# Nanobody mutants against a Fomitopsidaceae DRBM domain-containing protein

The target is a DRBM domain-containing protein from Fomitopsidaceae.

Target sequence: MANEGTSALNNYLQSTEKANLLSWDESTSGPRHEPTWTCICKIDGNEYGRGTGPTKQLARNAAASVALERLMQVAAASQSEIAAGDDNDVPGE

Starting nanobody, numbered sequentially along the chain: EVQLVESGGGLVQPGGSLRLSCAASDYTLSGRLVGWYRQAPGKGREFVAAIFSLGNTLYADSVKGRFTISRDNSKNTVYLQMNSLRAEDTAVYYCAAGAGYYGDLAYWGQGTQVTVSS

Computed backbone of the complex, before any changes:
Amino acid sequence: MANEGTSALNNYLQSTEKANLLSWDESTSGPRHEPTWTCICKIDGNEYGRGTGPTKQLARNAAASVALERLMQVAAASQSEIAAGDDNDVPGE
Amino acid sequence: EVQLVESGGGLVQPGGSLRLSCAASDYTLSGRLVGWYRQAPGKGREFVAAIFSLGNTLYADSVKGRFTISRDNSKNTVYLQMNSLRAEDTAVYYCAAGAGYYGDLAYWGQGTQVTVSS
């Protein structure tokens, strides 16, 4: 799971032609010998995910997972709005 | 015509398990984004789990550790194994697949009902 966040996000962004919109803000805090990394994943300049960890890669993976879940939820919402004629509370079939 | 057909839903007691299947016809799921979504009465459609083209997976926080998405390319089928089910998991579950190499989720199944009740 450690590198799945950034790998999954990159794969999704490439498959939807949005890879060029990805950027990162990275910083550290805390004691120099035990820093905490904070990474912010931005899509088209907007924060989509934020994560922390003892290394930059762990913080990036955490941020990427948050961003990707948000992107997947937005995808479902956009589909709902585009198909306004669909009943959102239709019982199962 | 492209069709996604969900199956495996049903009535189950809390703590129980179900395995949902999403089988495709006239569309190859291998190498595609496939996602599971769910919709409870009176609520919007909610992301559950996804498997990406290279096999990486993603889960909503509410199902992590309980649900597992997997793909069997030989059967052109994606599964959602649901363990430790709770009443709040009650919903119609939909699978959805990405269209082409650039599409968002373009193809949706008709859904299968999962009801978790004692």

All structures and binding effects described here are computed and, however plausible, have not been measured.

Mutant 1. The binder takes leucine in place of Phe52, phenylalanine in place of Leu58 and arginine in place of Tyr102. Predicted affinity increases greatly, and this becomes the running best. The starting design has no reliable pose, whereas the mutant docks with Leu52 against target Ala8 and Asn11, and Phe58 against target Ser65, Leu68 and Glu69. Arg102 only grazes target Thr16. The two CDR2 side chains may anchor the pose, but no change is tested alone.

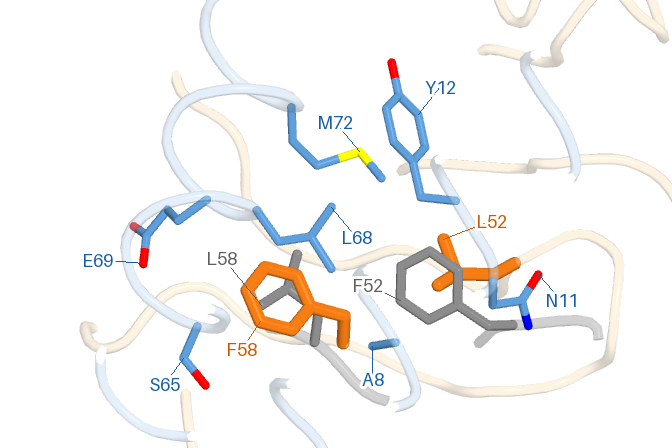
Leucine at 52 and phenylalanine at 58 near target Ala8, Asn11, Leu68 and Glu69, with old side chains gray, new ones orange and target residues blue. Each close-up shows one of several predicted models, with close polar atoms joined by dashes; a bond that most other predictions lack is treated as absent in the text.

Mutant 2. With isoleucine in place of Leu52 and lysine in place of Gly103, predicted affinity decreases sharply. Ile52 adds target Tyr12 to leucine's contacts, while Lys103 brushes target Asp89 instead of Tyr12 and Thr16. The pose moves: binder Trp108 gains a hydrogen bond to target Gln79, but Tyr37 and Trp108 lose their packing on target Met72 and Ala76. That lost framework packing may outweigh the gains. Mutant 1 stays the running best.

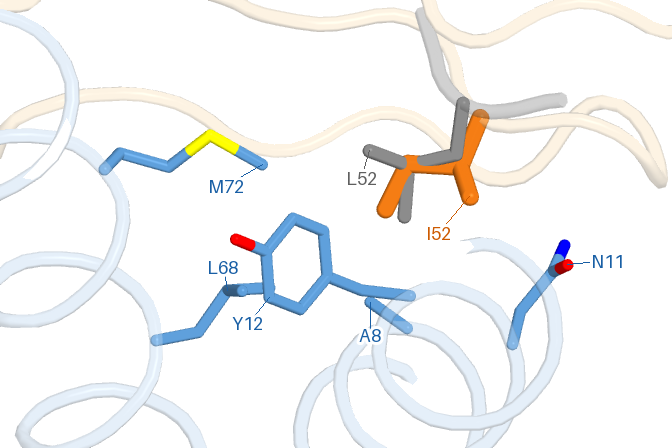
Isoleucine at 52 near target Ala8, Asn11 and Tyr12.

Mutant 3. Methionine in place of Phe58 and serine in place of Gly103 give a decrease in predicted affinity, so neither is kept. Met58 still reaches target Leu68 and Glu69 but not Ser65, and Ser103 has no stable contact. Binder Asn56 loses a hydrogen bond to target Asn11, although framework Arg45 and Phe47 gain packing. A flexible chain probably covers this helical surface less well than a flat ring.

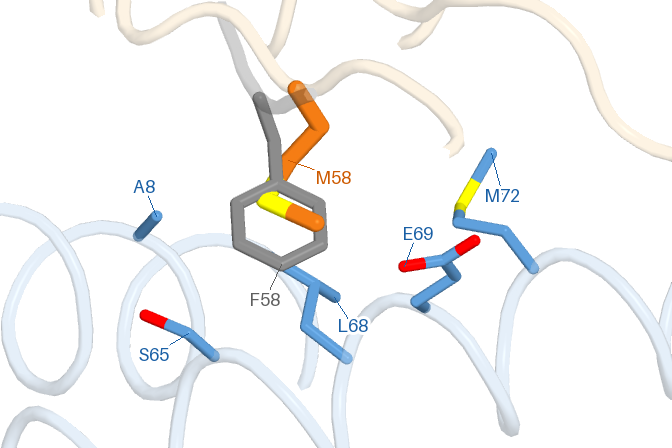
Methionine at 58 near target Ser65, Leu68 and Glu69.

Mutant 4. The only change is serine in place of Tyr101, and predicted affinity increases. Tyrosine lies against Glu17 in a target loop, whereas serine hydrogen-bonds to it. This suggests that the acidic residue is better served by a polar bond than by ring packing. The mutant becomes the running best.

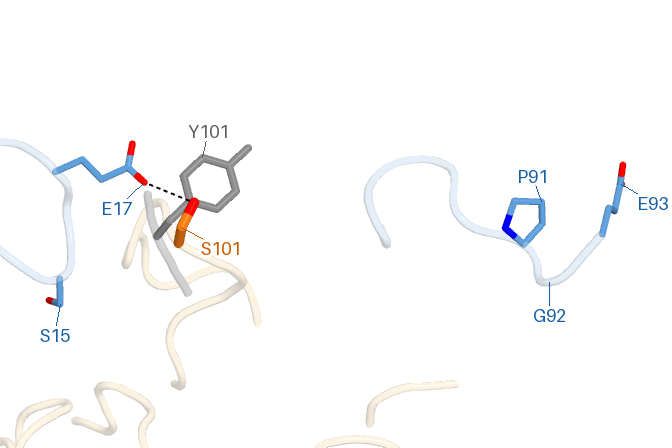
Serine at 101 near target Ser15 and Glu17.

Mutant 5. Histidine in place of Ser53 accompanies valine in place of Asp104. Predicted affinity increases, and both are carried forward. Ser53 only skims target Asn11 and Ser15, but the larger histidine packs on Tyr12 and Ser15. Val104 lightly meets target Ser78 and Asp86, where aspartate had no lasting contact. In the shifted pose, target Met72 trades binder Leu33 and Ala50 for Phe58, and Arg102 reaches target Asp86. Either the added ring or the removal of a negative charge near an acidic target could help.

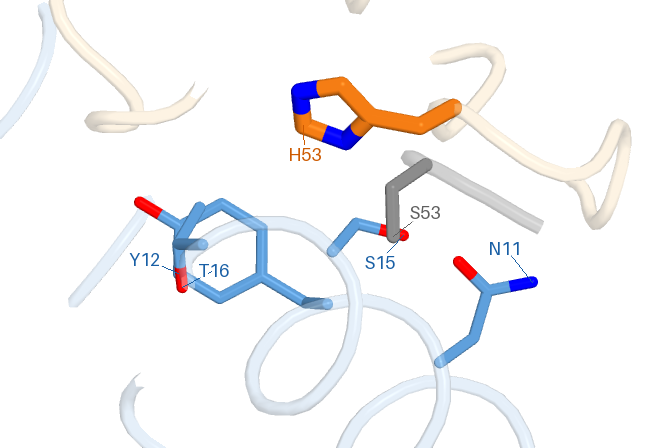
Histidine at 53 near target Asn11, Tyr12 and Ser15.

Mutant 6. This mutant has glycine in place of Leu54, aspartate in place of Gly55, arginine in place of Ser101 and asparagine in place of Gly103. Predicted affinity increases, making it the running best. Ser101 had slipped to a glancing contact with target Glu17; arginine forms a salt bridge there, and Arg102 also packs on Glu17. Asn103 hydrogen-bonds to the backbone of target Ser15, replacing glycine's faint contacts. Gly54 gives up leucine's packing on target Asn11, and position 55 still has no stable partner. As the pose adjusts, the His53 backbone bonds to target Asn11 and Leu33 meets target Tyr12, while binder positions 52, 53 and 58 each shed a packing contact. The new polar bonds plausibly account for the gain.

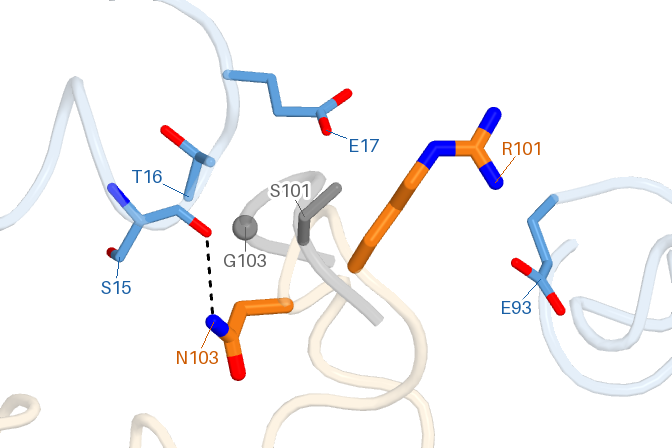
Arginine at 101 and asparagine at 103 near target Ser15, Thr16 and Glu17, with the old binder laid onto the new pose.

Mutant 7. The changes are phenylalanine in place of Leu33, glycine in place of Phe58, asparagine in place of Arg102 and proline in place of Val104. Predicted affinity decreases greatly, and they are discarded. No dependable pose remains to inspect. Removing both the Phe58 ring and the Arg102 salt bridge to target Glu17 is a likely cause.

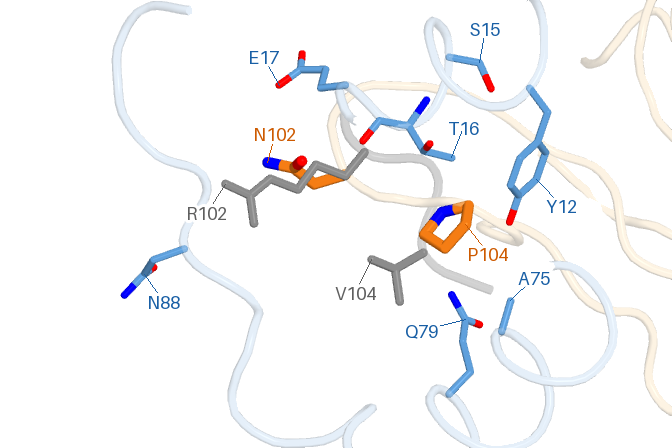
Asparagine at 102 and proline at 104, with target Thr16, Glu17 and Gln79.

Mutant 8. Aspartate in place of Leu52, on its own, produces a large decrease in predicted affinity and is dropped. Leucine packs on target Asn11 and Tyr12, while aspartate merely grazes Asn11 and Ser15. The binder shifts, the His53 backbone bond breaks, and Phe58 leaves target Ser65 and Glu69 for Tyr12. A short, charged side chain appears unable to replace nonpolar packing here.

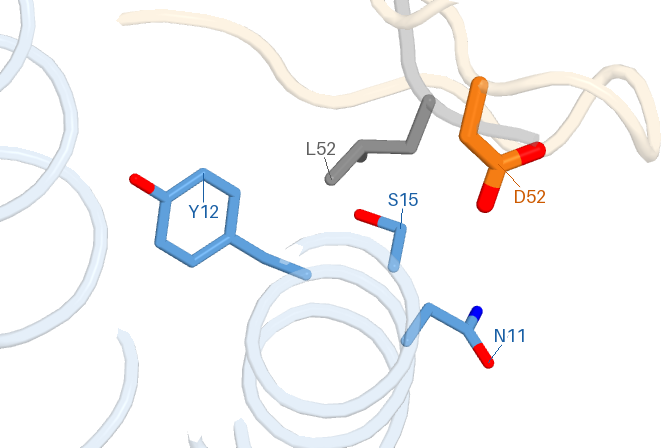
Aspartate at 52 near target Asn11, Tyr12 and Ser15.

Mutant 9. With tyrosine in place of His53 and valine in place of Leu105, predicted affinity decreases. Tyr53 keeps the backbone bond to target Asn11 and packs on Ser15, but lacks histidine's side-chain bond to Asn11. Val105 retains target Ala75 and adds a backbone bond to Gln79. The altered pose also costs the Asn103 hydrogen bond and some Leu52 and Arg102 packing, which may outweigh the additions. The running best is unchanged.

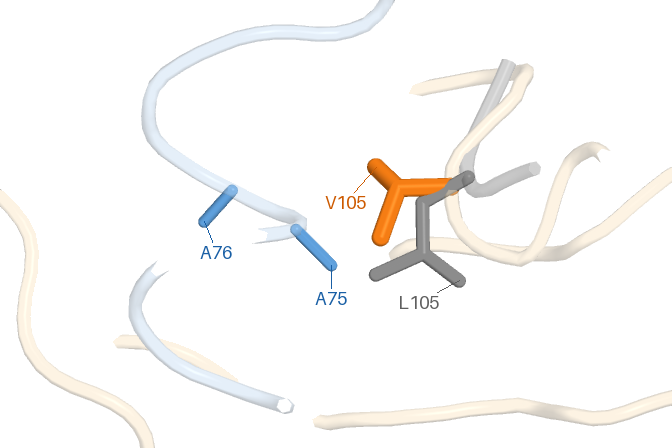
Valine at 105 near target Ala75 and Ala76.

Mutant 10. The binder receives tyrosine in place of Ala50, methionine in place of Leu52 and asparagine in place of Leu105. The decrease in predicted affinity is large, and none is retained. The complex cannot be modelled with confidence. Tyrosine might crowd target Met72, which alanine just reaches, and asparagine removes a nonpolar partner for target Ala75.

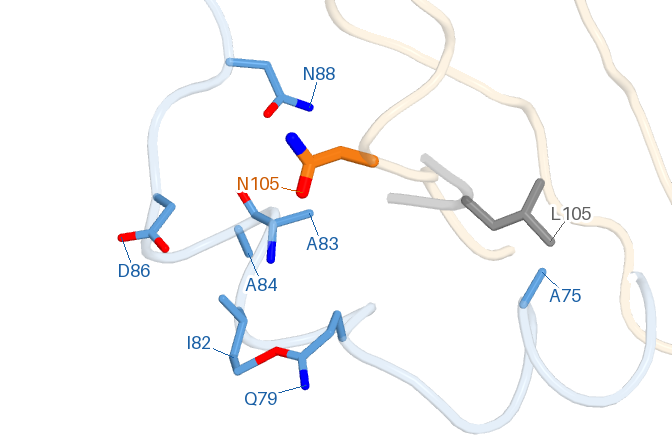
Asparagine at 105 near target Ala75 and Gln79, with the mutant laid onto the earlier design's pose.

Mutant 11. Valine in place of Leu52, glutamate in place of Phe58, tyrosine in place of Ala99 and threonine in place of Asn103 are combined. Predicted affinity decreases steeply, leaving the running best as it is. No reliable pose emerges. Three of the replaced residues contact the target, and glutamate would put a negative charge where Phe58 rests on target Glu69, possibly causing repulsion.

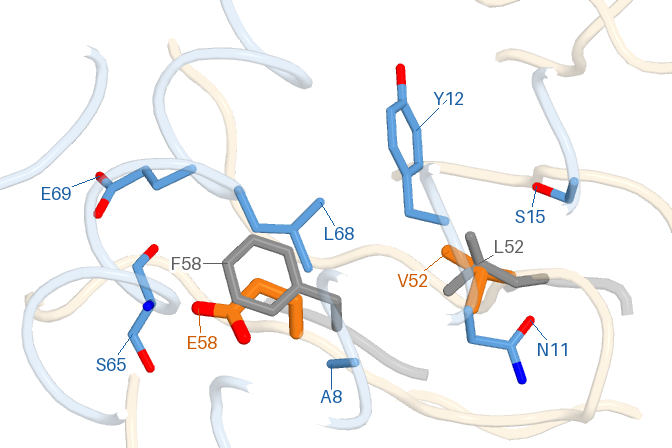
Glutamate at 58 and valine at 52, with target Asn11, Tyr12, Leu68 and Glu69.

Mutant 12. Leucine in place of both Arg101 and Arg102 decreases predicted affinity greatly and is not adopted. Both salt bridges to target Glu17 vanish, and neither leucine finds a stable partner. The Asn103 hydrogen bond and the packing of Leu33 and Leu52 on target Tyr12 also go. The arginine pair thus seems to steady neighbouring contacts as well as matching the charge of Glu17.

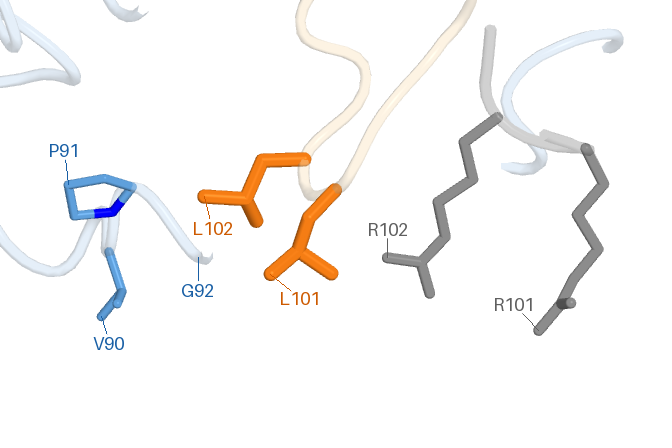
Leucines at 101 and 102 near target Val90, Pro91 and Gly92, with the old binder laid onto the new pose.

Mutant 13. This mutant carries methionine in place of Leu52, glutamine in place of Arg101, histidine in place of Arg102 and leucine in place of Asn103. Predicted affinity decreases markedly, and the set is dropped. Met52 leaves target Asn11 but covers Ala8, Tyr12 and Met72. Leu103 exchanges the hydrogen bond for packing on target Tyr12, Thr16 and Lys18. Neither Gln101 nor His102 engages target Glu17, so broader packing apparently cannot compensate for the missing polar bonds.

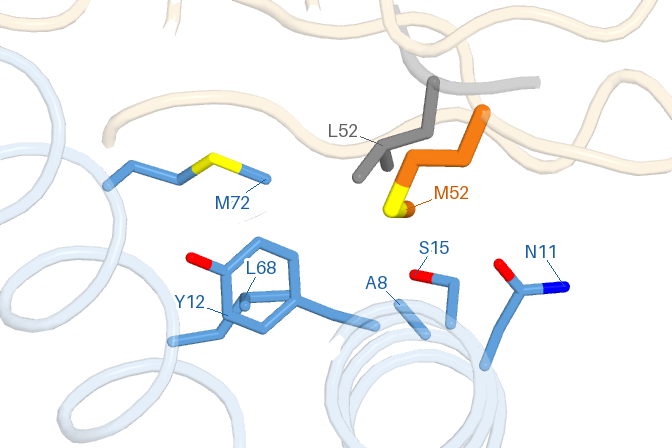
Methionine at 52 near target Ala8, Tyr12 and Met72.

Mutant 14. For alanine in place of Phe58 and serine in place of Leu105, predicted affinity decreases strongly. Of the ring's four target partners, Ala58 keeps only Leu68. Ser105 loses target Ala75 and just brushes Ser80. The pose slides, adding Phe47 and Leu52 contacts but costing Tyr37 and Arg101 packing. Both smaller side chains probably leave useful surface uncovered, and neither is kept.

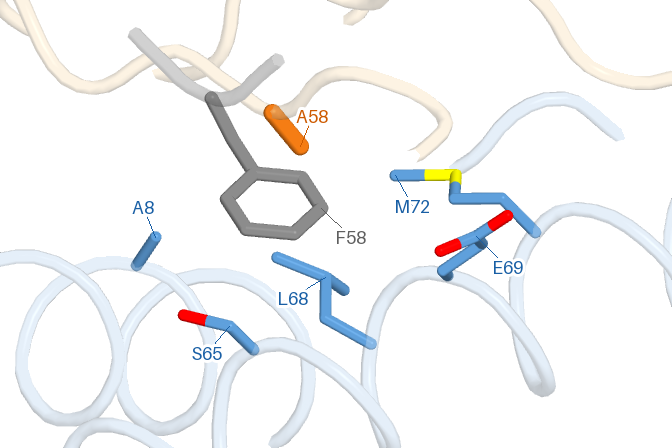
Alanine at 58 near target Ala8, Ser65, Leu68 and Glu69.

Mutant 15. Asparagine in place of Gly100, tryptophan in place of Arg102 and isoleucine in place of Leu105 bring a large decrease in predicted affinity. Position 100 still makes no lasting contact, and Ile105 adds target Gln79 to Ala75. Trp102, however, loses the salt bridge and only skims target Thr16. Arg101 packing on target Glu17 and two CDR2 contacts with target Asn11 also disappear. The lost charge is a plausible cause, and the running best stands.

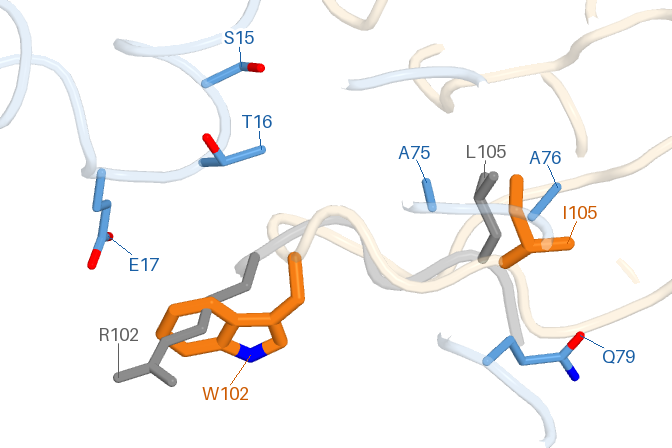
Tryptophan at 102 and isoleucine at 105 near target Thr16, Glu17, Ala75 and Gln79.

Mutant 16. The binder has glutamate in place of Ala99, aspartate in place of Val104 and phenylalanine in place of Leu105. Predicted affinity decreases, so these are set aside. Position 99 remains without a partner, Asp104 packs on target Ala75 and Gln79 where valine only grazes Gln79, and Phe105 keeps Ala75. These local contacts do not explain the result. The pose does shift, rearranging CDR2 contacts and costing the His53 backbone bond and Arg102 packing. Added negative charge may also be unfavorable.

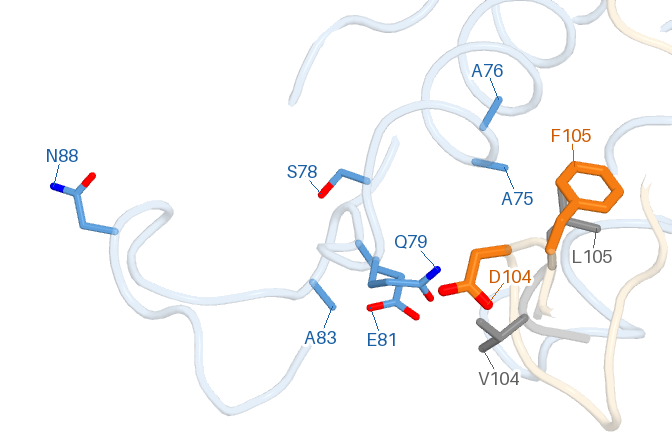
Aspartate at 104 and phenylalanine at 105 near target Ala75 and Gln79.

Mutant 17. With valine in place of Leu33, tyrosine in place of Arg102 and threonine in place of Asn103, predicted affinity decreases sharply. Val33 preserves packing on target Tyr12 in a shifted pose. Tyr102 gives up target Glu17 for a light touch on Thr16, and Thr103 packs on target Tyr12 and Thr16 without bonding to Ser15. Packing again seems a poor substitute for CDR3's polar bonds, and the changes are dropped.

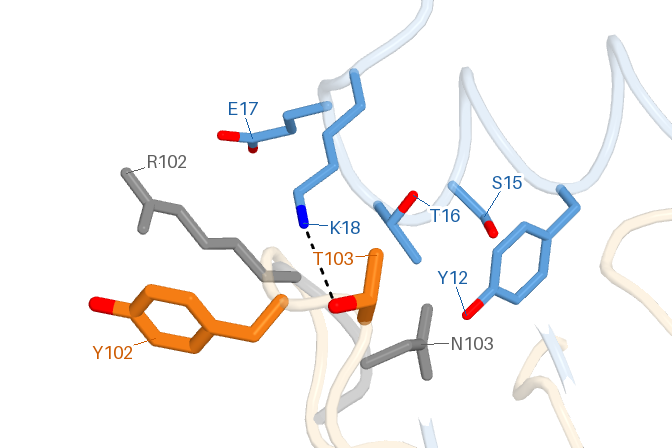
Tyrosine at 102 and threonine at 103 near target Tyr12, Ser15, Thr16 and Glu17.

Mutant 18. The changes are proline in place of Leu33, phenylalanine in place of Leu52, leucine in place of Phe58 and serine in place of Arg101. Predicted affinity decreases greatly, and none is kept. Like the starting design, which shares Phe52 and Leu58, this mutant has no trustworthy pose. That pairing may fit poorly, though the proline and the lost salt bridge could contribute.

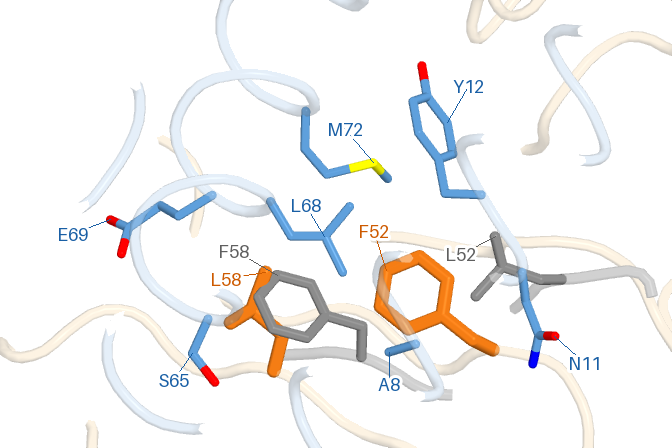
Leucine at 58 and phenylalanine at 52, with target Asn11, Tyr12, Leu68 and Glu69.

Mutant 6 is the best overall, with a confidently modelled interface and a large increase in predicted affinity over the start.

Final sequence: EVQLVESGGGLVQPGGSLRLSCAASDYTLSGRLVGWYRQAPGKGREFVAAILHGDNTFYADSVKGRFTISRDNSKNTVYLQMNSLRAEDTAVYYCAAGAGRRNVLAYWGQGTQVTVSS

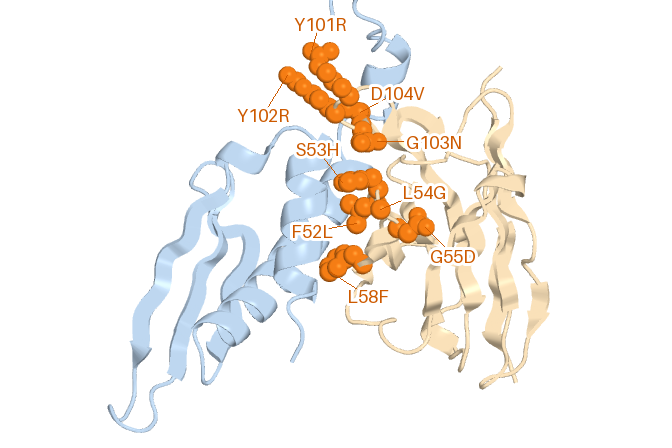
The final complex, with the target pale blue, the binder pale orange and side chains that differ from the start as orange spheres.

The predictions favor a binder that packs on the target's helices and brings positive charge to its Glu17 loop. In CDR2, they favor leucine at 52 against target Asn11 and Tyr12, histidine at 53 to hydrogen-bond with Asn11, and phenylalanine at 58 across Ala8, Ser65, Leu68 and Glu69. In CDR3, they favor arginines at 101 and 102 for target Glu17, asparagine at 103 for the Ser15 backbone, and leucine at 105 on Ala75. Unchanged Leu33 covers target Tyr12, while framework Tyr37, Arg45, Phe47, Asp61 and Trp108 hold the target helix from Glu69 to Ala76.

The predictions disfavor aspartate at 52, smaller or acidic residues at 58, and giving up the arginines or Asn103 for extra packing. Only the changes in mutants 4 and 8 are tested singly, so the other preferences are inferred from combinations.